The target is the heme-degrading monooxygenase HmoA from Listeriaceae: MHIETVSIEFETENKEKMLQSVAHHREEMAEFEGFLGYEVWLKEGVRKSTVMNVSRWASKEQFTVWMKQHRDFHRKMKRTGGGGGSELVVTRQTGSYEMI

The starting antibody Fv, numbered sequentially along each chain, is: VH: QVQLVQSGAEVKKPGSSVKVSCKASGGNFRTFVIHWVRQAPGQGLEWMGEIEGADDTTDYNQRFKGRVTITADESTSTAYMELSSLRSEDTAVYYCAREDLGSDFYAIDIWGQGTLVTVSS VL: DIVMTQTPLSLSVTPGQPASISCRSSQSLIIWFFIYFLHWYLQKPGQSPQLLIYEASNRASGVPDRFSGSGSGTDFTLKISRVEAEDVGVYYCMQDKQFPLTFGQGTKLEIK

A model of the two together, with the target as the first chain:
Amino acid sequence: MHIETVSIEFETENKEKMLQSVAHHREEMAEFEGFLGYEVWLKEGVRKSTVMNVSRWASKEQFTVWMKQHRDFHRKMKRTGGGGGSELVVTRQTGSYEMI
Amino acid sequence: QVQLVQSGAEVKKPGSSVKVSCKASGGNFRTFVIHWVRQAPGQGLEWMGEIEGADDTTDYNQRFKGRVTITADESTSTAYMELSSLRSEDTAVYYCAREDLGSDFYAIDIWGQGTLVTVSS
Amino acid sequence: DIVMTQTPLSLSVTPGQPASISCRSSQSLIIWFFIYFLHWYLQKPGQSPQLLIYEASNRASGVPDRFSGSGSGTDFTLKISRVEAEDVGVYYCMQDKQFPLTFGQGTKLEIK
Repeated sequence: MHIETVSIEFETENKEKMLQSVAHHREEMAEFEGFLGYEVWLKEGVRKSTVMNVSRWASKEQFTVWMKQHRDFHRKMKRTGGGGGSELVVTRQTGSYEMI
Repeated sequence: QVQLVQSGAEVKKPGSSVKVSCKASGGNFRTFVIHWVRQAPGQGLEWMGEIEGADDTTDYNQRFKGRVTITADESTSTAYMELSSLRSEDTAVYYCAREDLGSDFYAIDIWGQGTLVTVSS
Repeated sequence: DIVMTQTPLSLSVTPGQPASISCRSSQSLIIWFFIYFLHWYLQKPGQSPQLLIYEASNRASGVPDRFSGSGSGTDFTLKISRVEAEDVGVYYCMQDKQFPLTFGQGTKLEIK
């Protein structure tokens, strides 16, 4: 089983936007072959909050196919100039694991 | 293994044009994005534009104000960059470089040897 | 345009010692949870640039494990755990999140 994690630190005032983004990504992954599950852990602070996203995949290869779809979508967005001007400013750290 | 081989060095006069070629060997040219990047003597890297091998879709750095034209010929696996209305400031090494949309990741990962273009009166 | 700022611009290192190069972007280089649009290149003397690190932290094929990349949002770091003579050259960060693609100014690494 392949595990991908993303820890996202953000300003607490943007919590509702962050939770909407997380819910949207969960829905996108849920229909994909090899997706097994998704957890989100919230650490809420006064000024800054963190969400830890933990996704489980049947294999690394299936996660890679999902990633390729999103890279392809981003290439189309890059042309329209529709970059993340409205995107939240966040700090991210990622991790990849194999369950033993 | 993929290689990019560029045309030879050129000496040009101000106001003229130059066309540099970039031939890919190996791989599938249809999945390549060919980028053009230049480097003036003693300077950093400057992105000029790109072309997708599958459908000739192009994107340009607006700094060049339409002086750059990038084309490709799938049948010969060759991309071209033409820079018009040359100025002395255009003296640089011109690189082609490949990004492969058939790969697990998207980044420029293979570079040509570079083509020196000298613009002098 | 996304401005990429490298520090330091020049670095002189004794062989076997660590080195660290910083890259800051004027905008976040992430629009997806898992994809960073920041890459590192090395241009050795007299050579074309070569890919060193892609998507902030992944080593390109054939790159020794003494090279590592990290960072988030707008702040990125390239580290060399033990510098060797073959590591001499100019290091560039580059973003491909949006057009035009932009490079940092470069960091020249030299051996003392």

All structures and changes in binding described here come from computation, not measurement.

What does heavy L101N + heavy Y106H + light I35V do to the starting design, the first parent? Heavy L101 contacts target K68 and R75, heavy Y106 contacts target K68, R71, D72 and R75, and light I35 rests against target H70 and R71. The variant ranks worse. It has no reliable modelled pose, and the loss cannot be assigned to any one replacement.

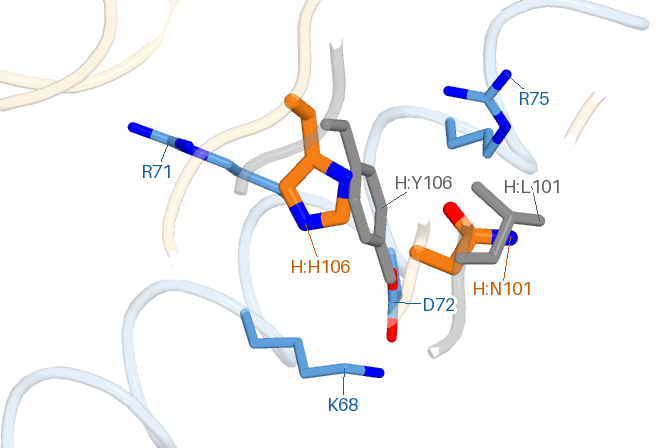
Heavy Y106H + L101N beside target K68, R71, D72 and R75, with old side chains gray, new ones orange and target residues blue. Each close-up shows one of several predicted models, with close polar atoms joined by dashes; the text counts only contacts that most of the models share.

Heavy E50, in CDR-H2, forms a salt bridge with target R75. How does heavy E50W fare? It ranks far worse. Its placement is uncertain, but a bulky neutral ring probably cannot replace an acid's attraction to arginine.

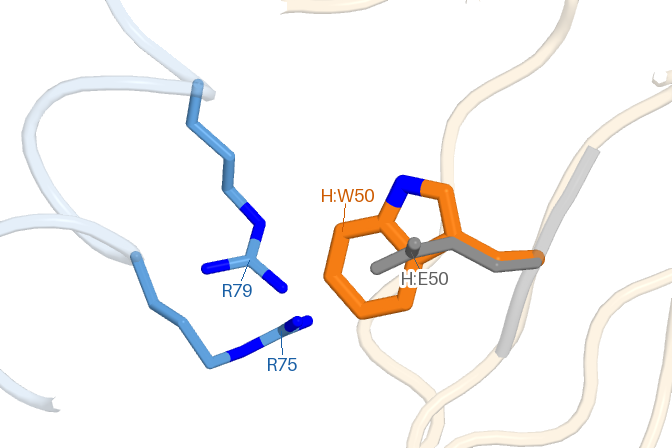
Heavy E50W, laid onto the parent's pose, with target R75 and R79.

What follows from light Y36N, where the CDR-L1 tyrosine lies against target R92? The predicted effect is negative. No dependable structure emerges, though asparagine plausibly offers the arginine too little surface compared with a ring.

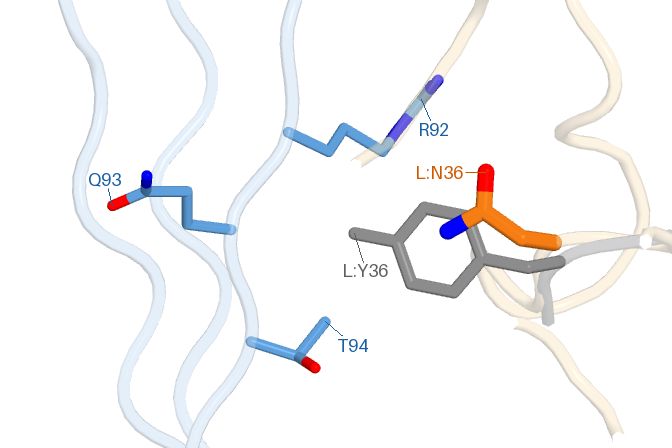
Light Y36N, overlaid on the parent's pose, with target R92, Q93 and T94.

How does heavy D104G + heavy Y106G + light F99R compare? Heavy D104 makes a backbone hydrogen bond to target R71, heavy Y106 hydrogen-bonds to target K68 and D72, and light F99 covers target K78 and R79. The combination is predicted to weaken binding greatly. The new contacts are unresolved. Glycines may loosen CDR-H3 and arginine may repel this basic surface, but the effects cannot be separated.

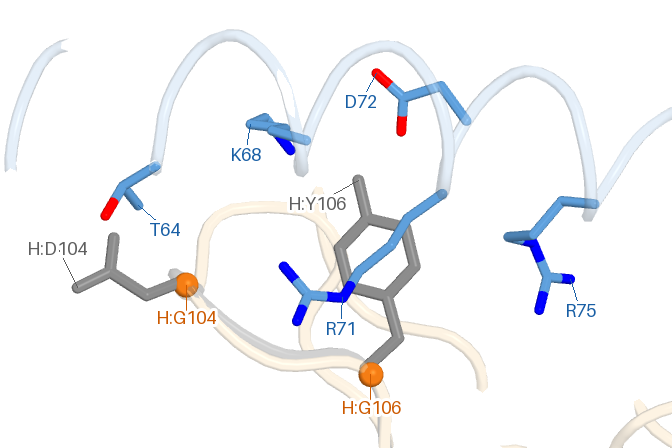
Heavy Y106G + D104G, laid onto the parent's pose, with target T64, K68, R71, D72 and R75.

Light F34, in CDR-L1, sits among target V6, F63, W66 and M67. What is the effect of light F34E? The variant ranks worse. Its pose is uncertain, but burying a charge among nonpolar side chains is a likely cost.

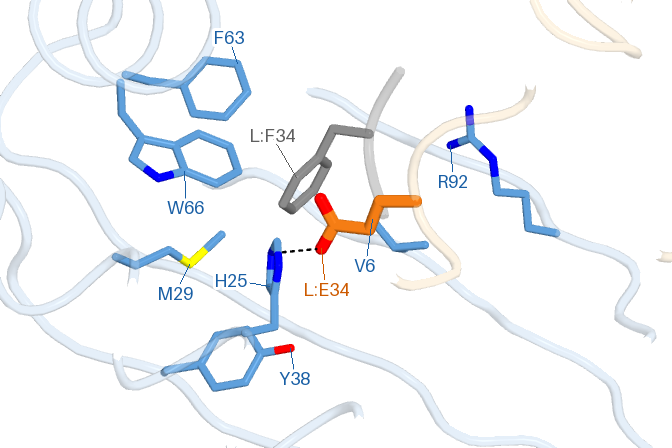
Light F34E amid target V6, H25, M29, Y38, F63, W66 and R92.

What about light F99L alone, replacing the CDR-L3 ring that lies on target K78 and R79? The predicted effect is strongly negative. No trustworthy pose is available to explain it. This particular parent may depend on the ring to hold that end of the target helix.

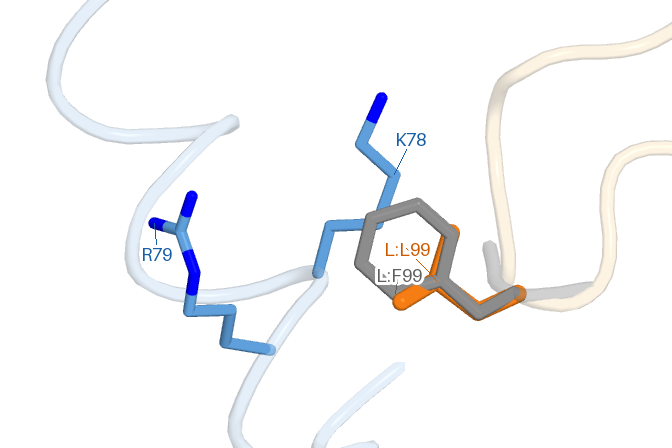
Light F99L, overlaid on the parent's pose, with target K78 and R79.

Heavy E52, in CDR-H2, forms salt bridges with target R75 and R79. Where does heavy E52V rank? It ranks far worse than the parent. The variant cannot be placed reliably, but valine has no charge, so losing those bridges is the probable cause.

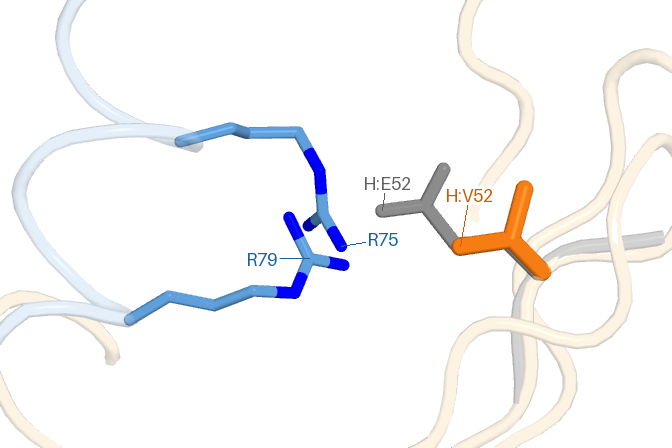
Heavy E52V, laid onto the parent's pose, with target R75 and R79.

What does heavy D104Y do in CDR-H3, where the aspartate's backbone bonds to target R71? Predicted binding is about unchanged, and the parent stays. Tyrosine keeps that bond and touches target T64, while backbone bonds elsewhere to target K68 and K78 disappear. A contact made through the backbone can presumably tolerate a different side chain.

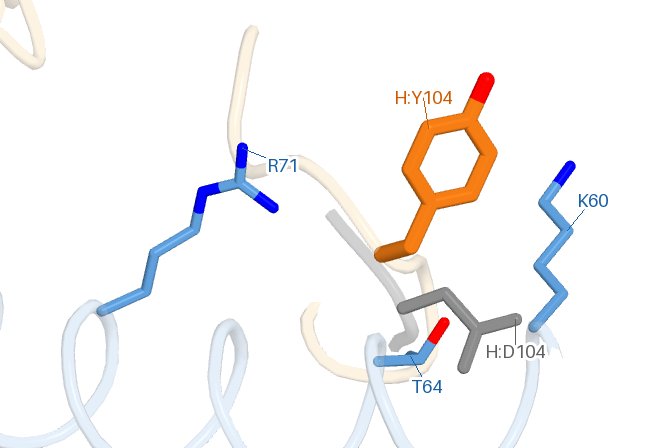
Heavy D104Y near target K60, T64 and R71.

Light L101, in CDR-L3, only grazes target K78. What happens with light L101D? It is predicted to strengthen binding, and the variant becomes the parent. Aspartate forms a salt bridge with target K78, probably turning a marginal contact into a useful charge pair. Heavy S103 also gains a backbone bond to target K68, and light W32 reaches target W66 and H74.

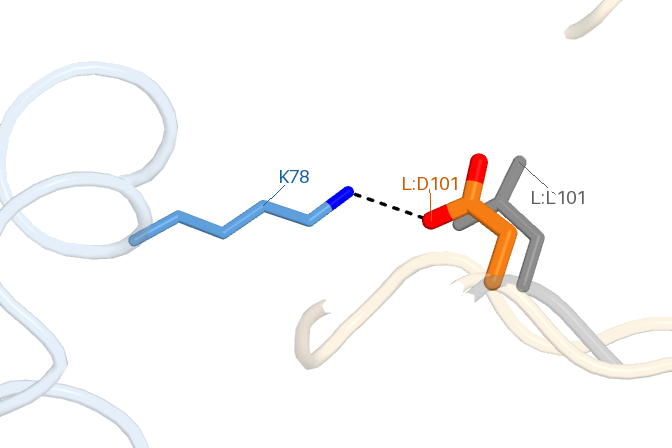
Light L101D beside target K78.

How does heavy T57W + light S28A + light F34W fare? Heavy T57 touches target R79, light S28 has no stable contact, and light F34 now lies among target E4, T5, V6, M29, F63, W66 and T94. The variant ranks better and is the new parent. Heavy W57 still touches target R79, and light A28 meets target E87. Light W34 contacts target V6, H25, M29, F63, W66 and M67, with a backbone bond to target R92. The larger ring may fill this pocket better, but this variant cannot show which replacement helps.

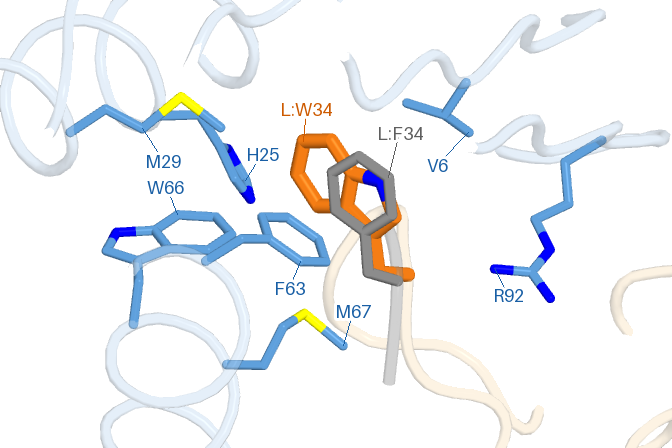
Light F34W amid target V6, H25, M29, F63, W66, M67 and R92.

What if light A28S restores serine in CDR-L1, where alanine touches target E87? The predicted effect is roughly neutral, so the parent keeps alanine. Serine retains that contact and hydrogen-bonds to the backbone of target S86. Either small residue seems to suit the position.

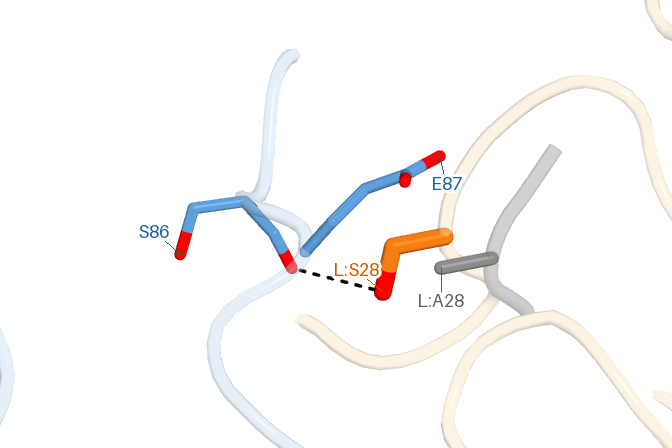
Light A28S beside target S86 and E87.

What comes of heavy E52I + heavy Y106F + light F37E? Heavy E52 pairs with target R75 and R79, heavy Y106 hydrogen-bonds to target K68 and D72, and light F37 leans on target H74. The variant ranks far worse, with no credible pose. Losing the heavy E52 charge would fit the earlier valine result, though the missing hydroxyl or ring could also matter.

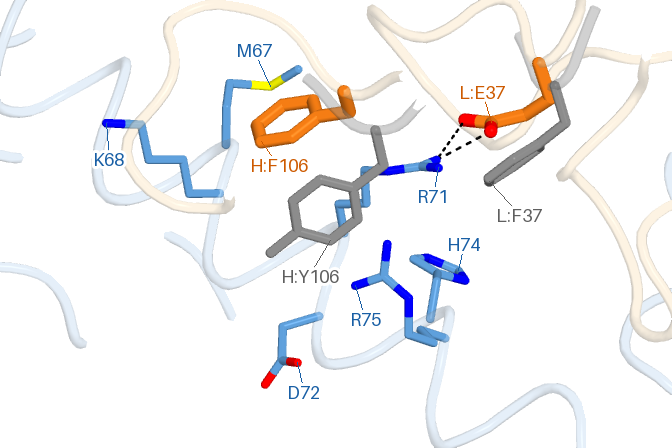
Heavy Y106F + light F37E with target M67, K68, R71, D72, H74 and R75.

Heavy W57, in CDR-H2, rests on target R79. What does the reversal heavy W57T do? The predicted effect is positive, and this variant becomes the parent. Threonine keeps the contact, while target R79 regains its salt bridge with heavy D59 and loses the one with heavy D55. The smaller residue may allow better pairing around the arginine. Together, the reversals point to light F34W as the source of the earlier gain, although it is not tested alone.

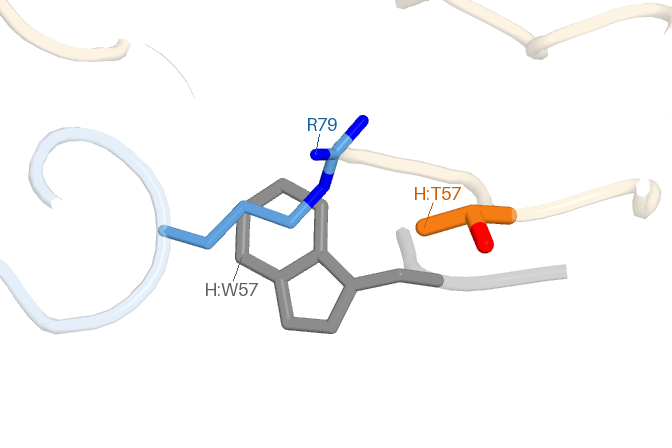
Heavy W57T beside target R79.

How does heavy L101P compare, given that this CDR-H3 leucine lies against target R75 and bonds through its backbone to target K68? It is predicted to weaken binding sharply. Proline hardly reaches either residue, and heavy D104 trades its backbone bond to target R71 for a salt bridge with target K68. Proline's constrained backbone probably distorts the loop.

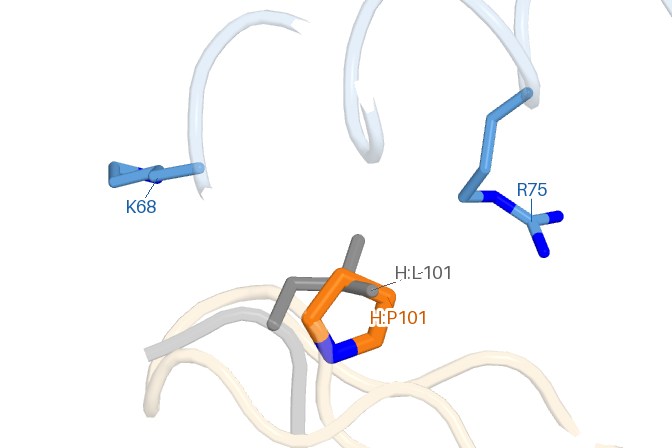
Heavy L101P with target K68 and R75.

Light W32, in CDR-L1, lies across target H70, F73 and H74. What follows from light W32G? The variant ranks worse. Glycine merely brushes target S86, and although light I31 picks up target H74, that apparently does not make up for the lost aromatic packing.

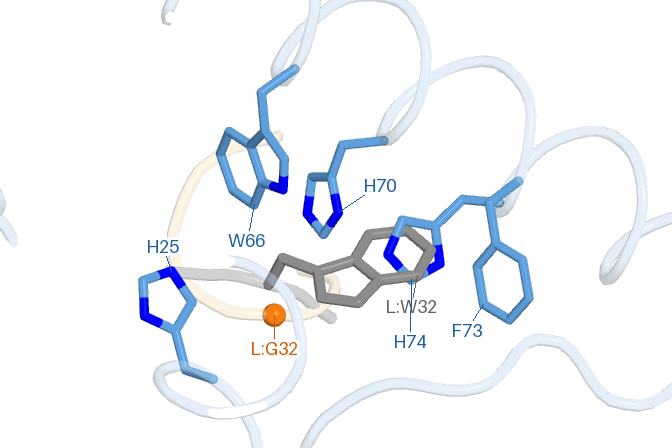
Light W32G with target H25, W66, H70, F73 and H74.

What does light F99L do in the current parent, where the ring again covers target K78 and R79? This time it ranks about the same, and the parent is retained. Leucine contacts both residues. The large earlier loss thus depends on context: perhaps light D101, now paired with target K78, makes the ring less necessary, though other positions differ too.

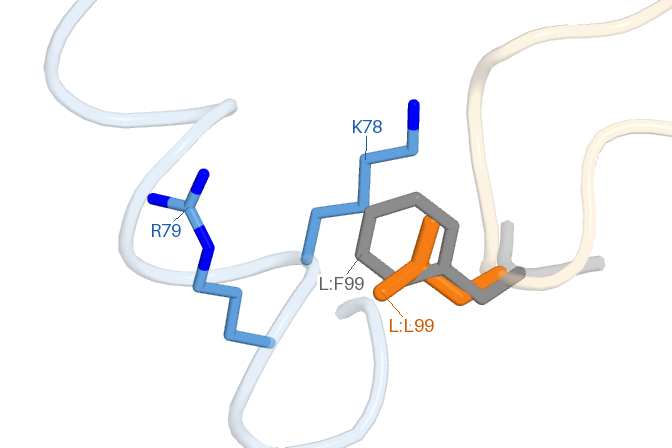
Light F99L beside target K78 and R79.

Light E55, in CDR-L2, forms a salt bridge with target R71. How does light E55P fare? The predicted effect is strongly negative. Proline makes no lasting target contact, and heavy Y106 loses its packing against target R75. The missing charge pair is the likely cause, possibly along with backbone strain.

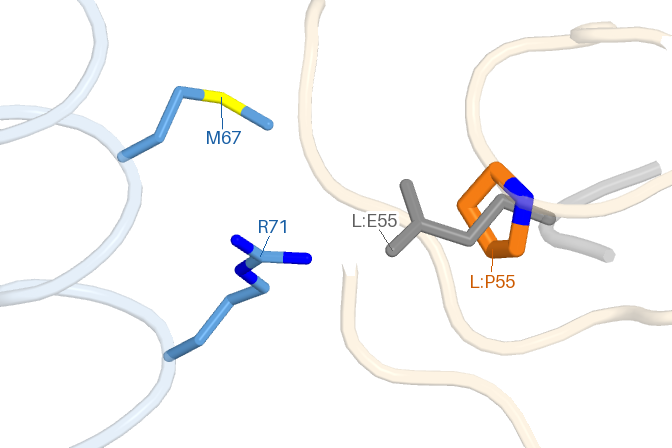
Light E55P near target M67 and R71.

Where does heavy D104Q + heavy F105D + light I35L rank? Heavy D104 has a backbone bond to target R71, which heavy F105 only skims, and light I35 contacts target M67, H70 and R71. It ranks far worse. Yet heavy Q104 keeps the bond and touches target T64, heavy D105 forms a salt bridge with target R71, and light L35 keeps the same partners. Nearby, light W32 shifts from target F73 toward H24 and H25, but the contacts do not clearly explain the loss.

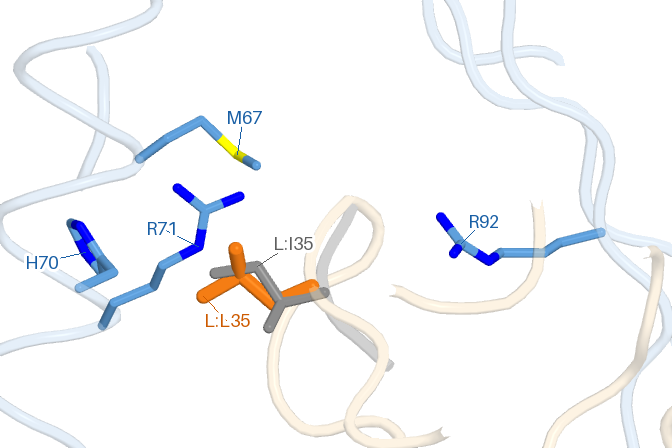
Light I35L with target M67, H70, R71 and R92.

The best design overall carries light S28A + F34W + L101D with an unchanged heavy chain. It ranks far better than the start, and its interface is predicted with confidence: VH: QVQLVQSGAEVKKPGSSVKVSCKASGGNFRTFVIHWVRQAPGQGLEWMGEIEGADDTTDYNQRFKGRVTITADESTSTAYMELSSLRSEDTAVYYCAREDLGSDFYAIDIWGQGTLVTVSS VL: DIVMTQTPLSLSVTPGQPASISCRSSQALIIWFWIYFLHWYLQKPGQSPQLLIYEASNRASGVPDRFSGSGSGTDFTLKISRVEAEDVGVYYCMQDKQFPDTFGQGTKLEIK

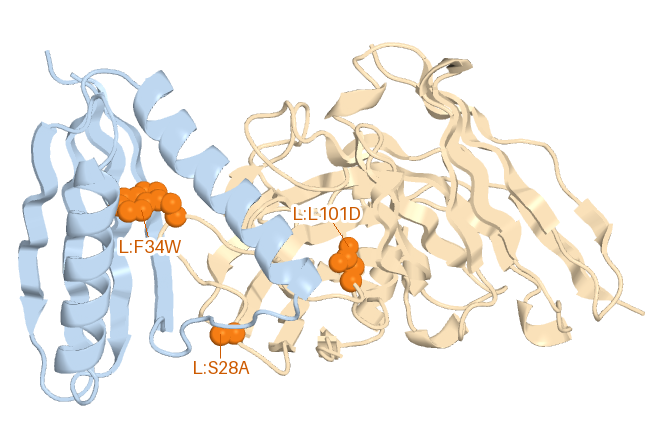
The final complex, with the target pale blue, the binder pale orange and side chains that differ from the start as orange spheres.

The predictions favor acids facing the target's basic helix: heavy E50, E52 and E99 at target R75, heavy E52 and D59 at target R79, light E55 at target R71, and light D101 at target K78. Heavy L101 and Y106 add packing and hydrogen bonds along the same helix.

They also favor large aromatic side chains in CDR-L1, with light F33 and W34 in the target's largely nonpolar pocket, light W32 against target H70, F73 and H74, and light Y36 on target R92. Threonine is preferred to tryptophan at heavy 57. Light 28 accepts alanine or serine, heavy 104 tolerates tyrosine, and phenylalanine is the safer choice at light 99.

The changes to avoid are those that remove the acids at heavy 50, heavy 52 or light 55, put a charge at light 34, shrink the CDR-L1 rings, or place proline at heavy 101. A new salt bridge does not by itself guarantee stronger predicted binding.